# Reshaping an antibody's loops against an Enterobacterales toxin

The target is a toxin from Enterobacterales, possibly a single domain of it: MYKLSELADEDIYNIASYTIRHFGVTQAKLYHENLAKVFELLAKNPELGAECNWICSDIRRFQYKKHGIYYITLSNDILISRVLHQSIDIDVQDFPEHE

The starting antibody Fv, with its heavy chain (HC) and light chain (LC) each numbered sequentially: VH: QVQLQESGPGLVKPSQTLSLTCSFSGFSLSTFDVGVGWIRQPSGKGLEWLAYIEYDDDKHYNPSLKSRLTISKDTSKNQVSLKITSVTAADTAVYFCARTSWEFYAYWGQGTLVTVSS VL: DIQMTQSTSSLSASVGDRVTITCRASQRVYSQLAWYQQKPGKAVKLLIYYGKLLESGVPSRFSGSGSGTDYTLTISSLQQEDFATYFCQQTNSYPWTFGQGTKLEIK

All structures and binding changes here come from a model's prediction of each variant's interface, not from measurements.

## Heavy-chain aspartates and light-chain rings

The first step is HC D56->G, and its predicted binding outlook is negative. This CDR-H2 aspartate has no consistent contact with the target, and the variant cannot be placed reliably, so contacts don't explain the drop. Glycine may simply make the loop too flexible. The starting design remains the parent sequence, the best so far, on which the next step builds.

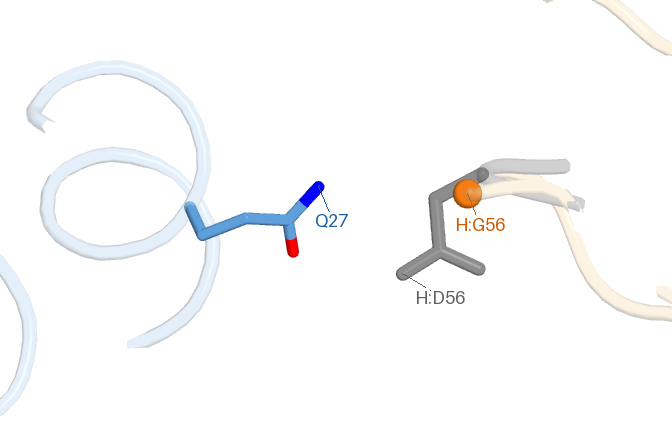
HC D56->G near target Q27, overlaid on the parent's pose, with the old side chain in gray, the new residue in orange and the target in blue. Dashes in these pictures mark polar contacts in a single prediction; the text counts only contacts that most of the models share.

The expected consequence of HC D33->S with LC Y50->I is weakened binding. In the parent sequence, HC D33 in CDR-H1 grazes target N34, while LC Y50 in CDR-L2 rests against target L41 and F62. The variant finds no convincing placement. A branched isoleucine may cover that hydrophobic patch less well than a flat ring, though either substitution could be responsible.

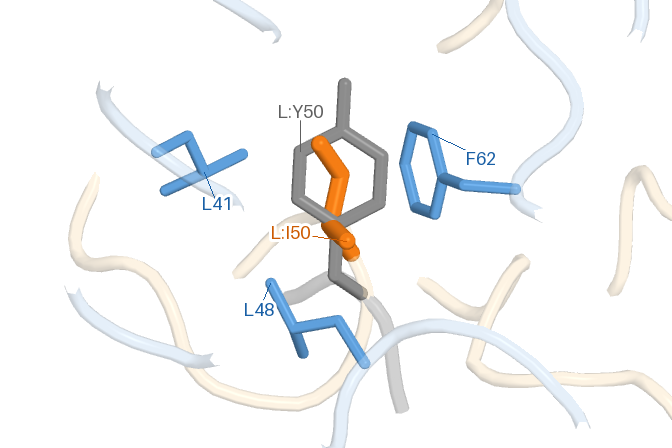
LC Y50->I beside target L41, L48 and F62.

The binder with LC Y30->W and LC Y50->F is predicted to outbind the parent sequence. LC Y30 in CDR-L1 has no regular partner, but the larger tryptophan reaches target A50, C52, R61 and Q63. LC F50 keeps the packing against target L41 and F62, suggesting that the tyrosine's hydroxyl is dispensable. Elsewhere, HC E54 gains a salt bridge to target K65, and LC K52 a hydrogen bond to the backbone of target E47. The credit can't be divided, and both substitutions are carried forward.

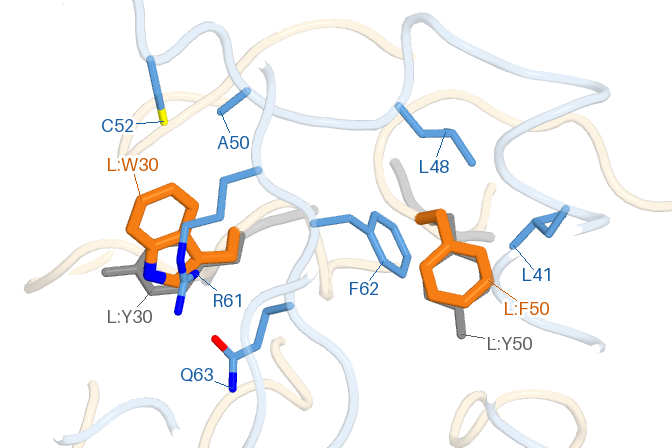
LC Y30->W and LC Y50->F among target L41, L48, A50, C52, R61, F62 and Q63.

## Along the target's helical face

Carrying HC D33->Q, the binder forms a modelled interaction far weaker than that of the new parent sequence. The aspartate only brushes target N34 and Y64, yet with the longer, neutral glutamine there is no dependable binding arrangement. Such light contacts don't account for so large a loss.

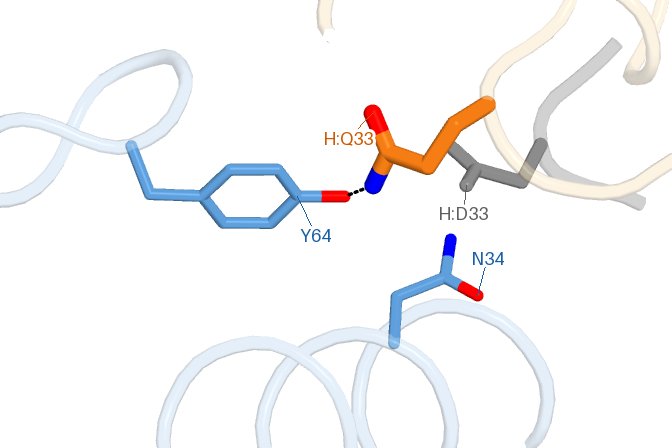
HC D33->Q next to target N34 and Y64.

For HC W102->Y with LC F50->L, the predicted outlook is strongly negative. HC W102 in CDR-H3 lies against target K37 and V38, and LC F50 covers target L41 and F62. The variant has no clear position on the target. Both substitutions shrink a side chain, plausibly leaving too little nonpolar surface to cover this stretch.

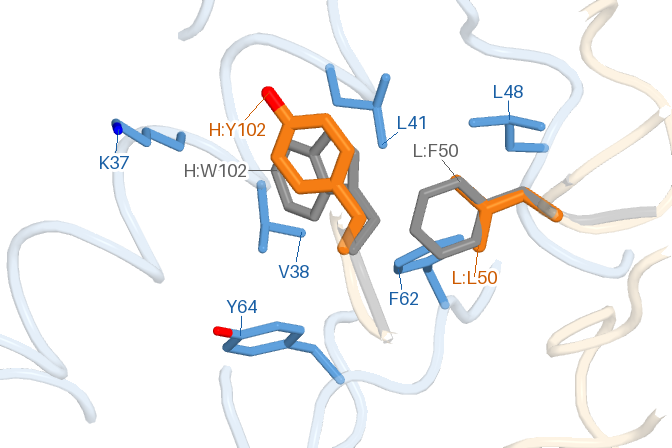
HC W102->Y and LC F50->L on the parent's pose, with target K37, V38, L41, L48, F62 and Y64.

Pairing HC F32->L with LC F50->V greatly weakens computed binding. The step removes the CDR-H1 ring that sits on target L30 and N34, along with the CDR-L2 ring on target L41 and F62, and the complex becomes too uncertain to read. Both replacements are hydrophobic, so shape or size probably matters at one or both sites.

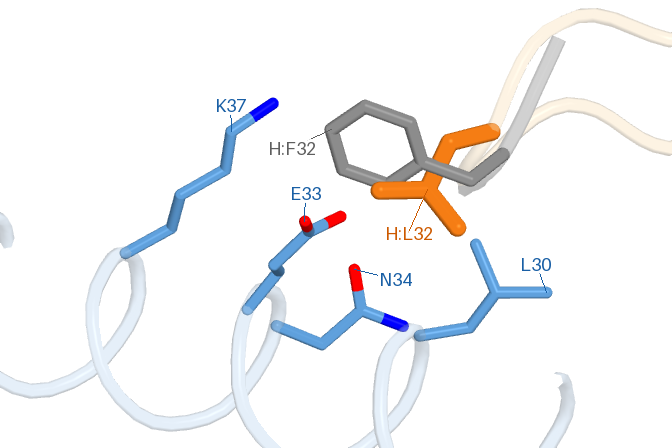
HC F32->L on the parent's pose, near target L30, E33, N34 and K37.

## Around target K65 and the CDR-L2 patch

The binder with HC E103->A is expected to underperform the parent sequence. This CDR-H3 glutamate lies along target K65 and forms a salt bridge with it, whereas alanine hardly reaches the lysine. The binder shifts, and HC E54 loses its own bridge to that lysine. HC F32 trades target L30 and N34 for T19, and HC D33 settles against target Y31 and K65. The new packing apparently doesn't repay the lost charge pairing.

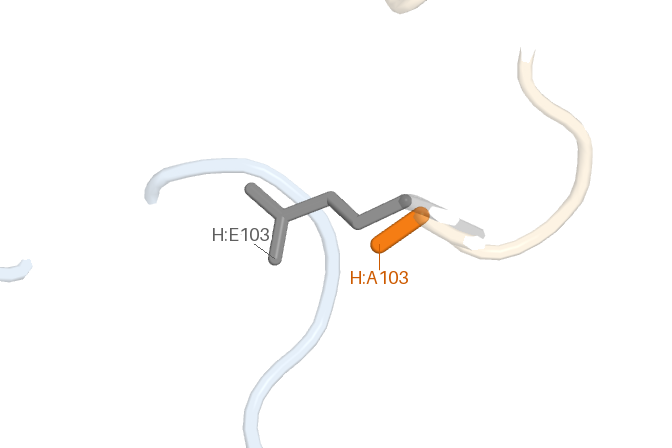
HC E103->A, with the parent overlaid on the variant's pose and no target residue close enough to draw.

With LC R28->L and LC F50->R, the predicted interaction is weaker than that of the parent sequence. LC R28 in CDR-L1 merely skims target A50, while LC F50 packs against target L41 and F62. No trustworthy arrangement emerges for the variant. Putting a charge on that nonpolar patch seems the likelier problem, though this step doesn't isolate it.

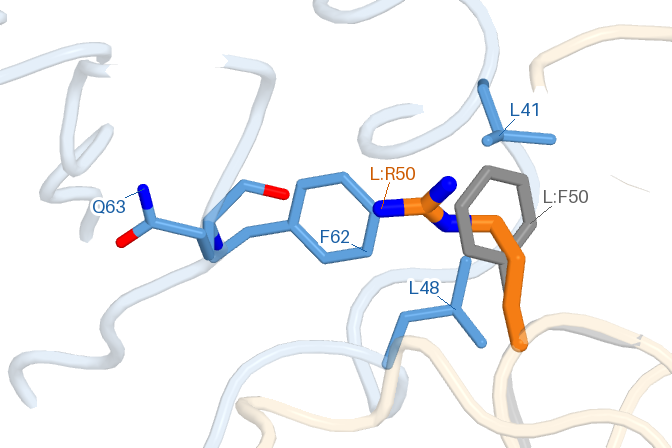
LC F50->R on the parent's pose, facing target L41, L48, F62 and Q63.

HC E54->R has a negative computed outlook. Reversing this CDR-H2 charge removes the salt bridge to target K65, and the arginine finds no lasting partner, as might be expected near a lysine. The effects spread: HC E103 stops packing against target K65, LC W30 leaves target A50, and LC S31 loses a hydrogen bond to the backbone of target L48.

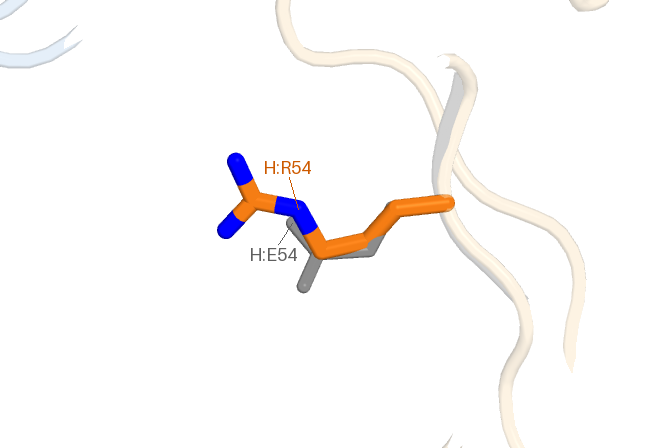
HC E54->R, with the parent overlaid on the variant's pose and no target residue within drawing range.

The predicted result of LC L53->N with LC N92->L is much weaker binding. LC L53 in CDR-L2 leans on target N45 and L48, while LC N92 in CDR-L3 makes only glancing contact with target Q63. The variant cannot be positioned with confidence. A polar asparagine may be a poor neighbor for target L48, but the CDR-L3 change could also contribute.

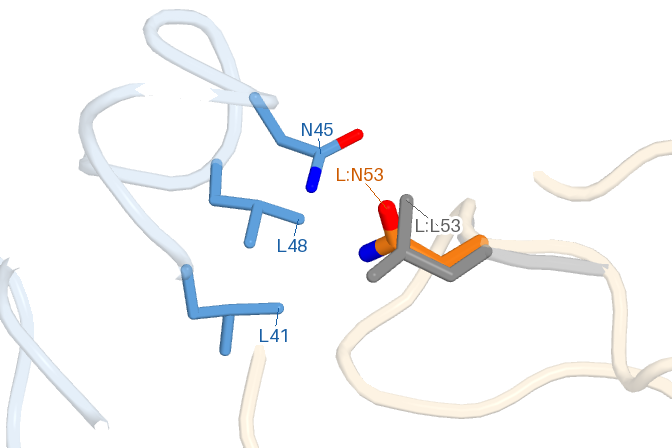
LC L53->N on the parent's pose, beside target L41, N45 and L48.

## CDR-H1, CDR-L1 and their neighbors

The binder with HC F32->S, HC D33->Q and LC W30->D outbinds the parent sequence in the prediction. The new HC S32 only grazes target L30, where the ring packed, and LC D30 keeps just target A50 from the tryptophan's partners. The binder shifts, however, and HC Q33 becomes a hub. It hydrogen-bonds to the side chains of target Q27 and N34 and the backbone of Q27 and Y31, packs against target L30 and Y31, and bonds through its own backbone to target K65.

The backbone of HC S30 also gains a hydrogen bond to target Q27. Salt bridges form from HC D58 to target K66 and from LC K52 to target E47, while those from HC E54 and E103 to target K65 disappear.

The same glutamine was strongly unfavorable alone, so its value depends on the accompanying substitutions. Perhaps removing the bulky ring next door lets its amide, both a hydrogen-bond donor and acceptor, approach the helix. All three substitutions join the parent sequence.

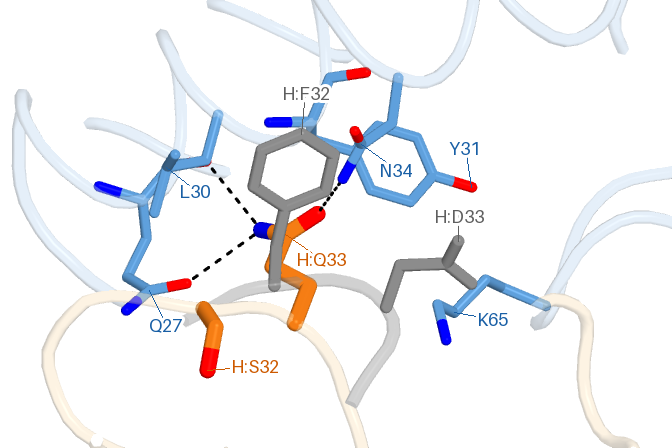
HC D33->Q and HC F32->S with target Q27, L30, Y31, N34 and K65, the parent overlaid on the variant's pose.

Carrying HC T31->F, HC S32->M and HC E54->V, the binder is expected to hold the target far more weakly than the parent sequence does. HC T31 and S32 lightly touch target L30, as HC E54 does target K65. Afterward, only the methionine keeps its faint contact. These small losses hardly explain the drop, though the step does add hydrophobic groups that find little to pack against.

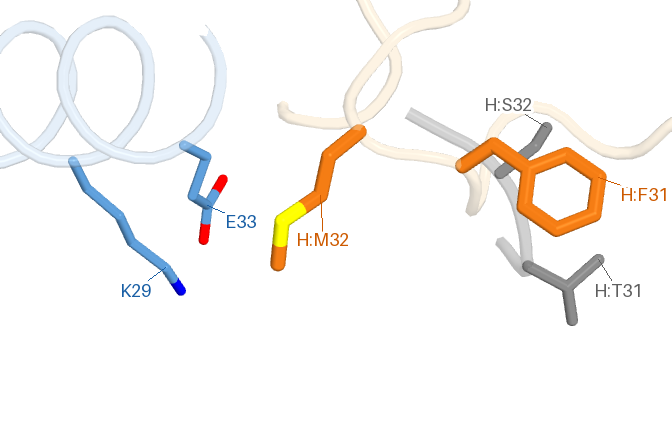
HC T31->F and HC S32->M near target K29 and E33, the parent overlaid on the variant's pose.

For LC Q32->F, the predicted outlook is positive. This CDR-L1 glutamine now only skims target F62 and Q63, whereas phenylalanine packs against F62, and neighboring LC S31 gains packing against target L48. An aromatic ring probably suits the phenylalanine on this target strand better than a polar amide does. The substitution is kept.

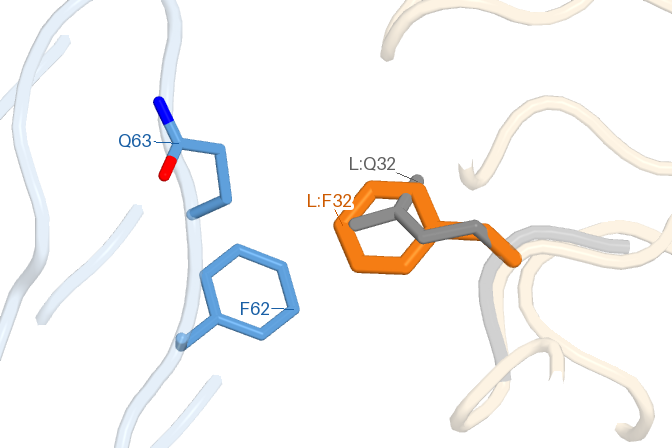
LC Q32->F beside target F62 and Q63.

The modelled consequence of HC S30->F, HC S32->G and HC Y55->L is greatly weakened binding. HC position 30 exchanges its backbone hydrogen bond to target Q27 for a light touch on target L30, and position 32 grazes target N34 instead of L30. In CDR-H2, leucine scarcely reaches target Q27, where the tyrosine packed. HC Q33, though unchanged, loses its hydrogen bonds to target Q27 and its packing on L30, suggesting that it relies on its neighbors for positioning.

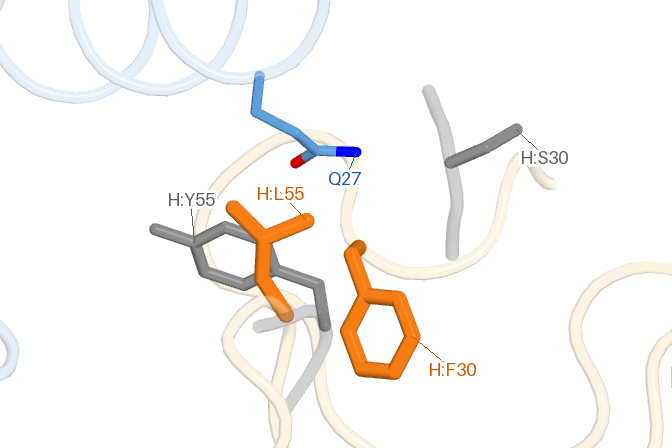
HC S30->F and HC Y55->L around target Q27, the parent overlaid on the variant's pose.

The binder with HC T31->S, LC S31->G and LC F50->L is predicted to fall far short of the parent sequence. HC position 31 stays peripheral, brushing target Q27 as well as L30. The glycine gives up the serine's packing on target L48, and LC L50 keeps target F62 but loses L41 and L48. HC Q33 also loses its hydrogen bond to target N34. A new salt bridge from HC E54 to target K66 apparently can't compensate, nor can packing of HC D56 on target F23 and LC L53 on target L41.

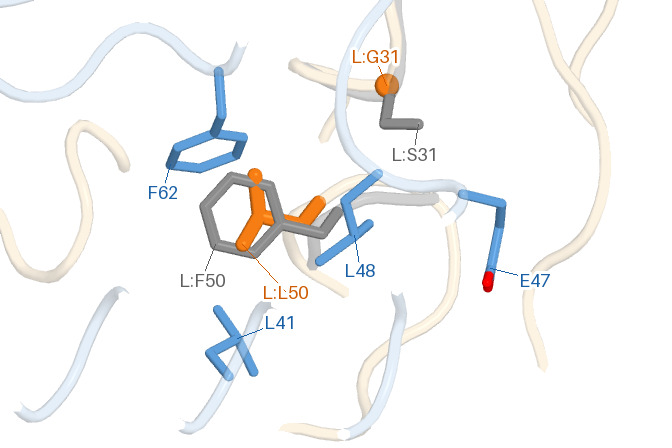
LC F50->L and LC S31->G with target L41, E47, L48 and F62.

With HC Y55->G, HC D58->I and LC F32->Y, the computed interaction is weaker than that of the parent sequence. LC Y32 still packs against target F62 and adds a hydrogen bond to the backbone of target Q63. The CDR-H2 substitutions, however, remove packing on target Q27 and the salt bridge to target K66. HC S30 and Q33 lose their hydrogen bonds to target Q27, although HC Q33 gains packing on target N34, and LC L53 on target N45. The heavy-chain losses probably dominate, leaving the tyrosine's own effect unknown.

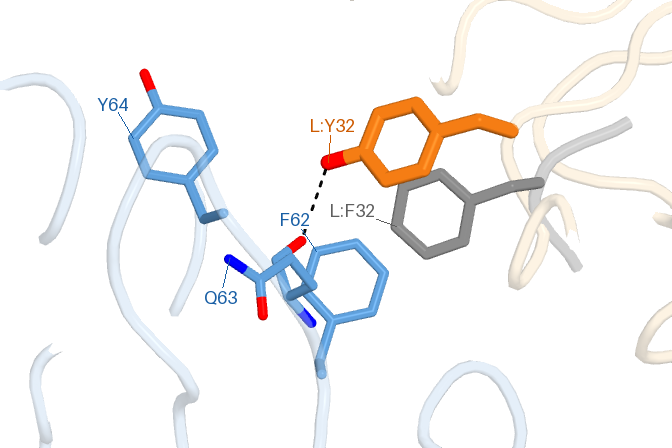
LC F32->Y beside target F62, Q63 and Y64.

## The interface as a whole

The best design carries HC F32->S and D33->Q, with LC Y30->D (by way of tryptophan), Q32->F and Y50->F. It is predicted to bind far better than the starting antibody, with moderate confidence in the modelled interface.

Its sequence: VH: QVQLQESGPGLVKPSQTLSLTCSFSGFSLSTSQVGVGWIRQPSGKGLEWLAYIEYDDDKHYNPSLKSRLTISKDTSKNQVSLKITSVTAADTAVYFCARTSWEFYAYWGQGTLVTVSS VL: DIQMTQSTSSLSASVGDRVTITCRASQRVDSFLAWYQQKPGKAVKLLIYFGKLLESGVPSRFSGSGSGTDYTLTISSLQQEDFATYFCQQTNSYPWTFGQGTKLEIK

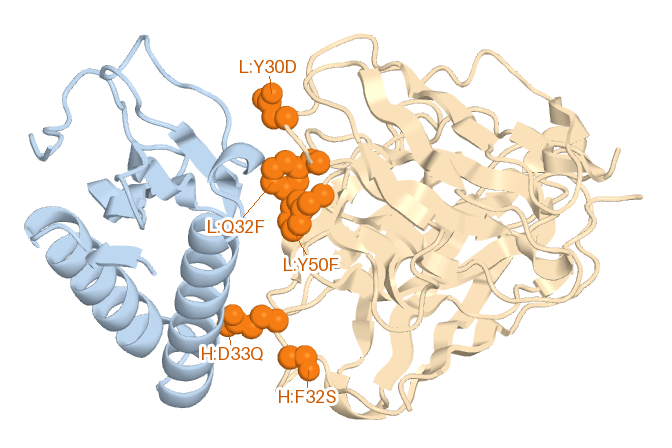
The final complex, with the target in pale blue, the binder in pale orange and side chains that differ from the start as orange spheres.

The predictions favor aromatic side chains over the target's hydrophobic surface: HC W102 on target K37, V38 and L41, LC F50 on target L41, L48 and F62, and LC F32 on target F62. Every variant without a ring at LC position 50 fares worse, although each also carries other substitutions.

Around target Q27, Y31 and N34, they favor a hydrogen-bonding glutamine at HC position 33, in a setting that includes small serines at HC 30 and 32, tyrosine at HC 55 and aspartate at LC 30. Complementary charges complete the interface: HC D58 pairs with target K66, LC K52 with target E47, and HC E103 with target K65, a bridge that is present again in the final model.

The predictions argue against trading the packing rings for smaller or charged side chains, removing or reversing the negative charges facing the target's lysines, and loading the remodelled CDR-H1 with hydrophobic bulk. They also favor treating HC Q33 and its surroundings as a unit, since the glutamine without its companion substitutions is predicted to weaken binding sharply.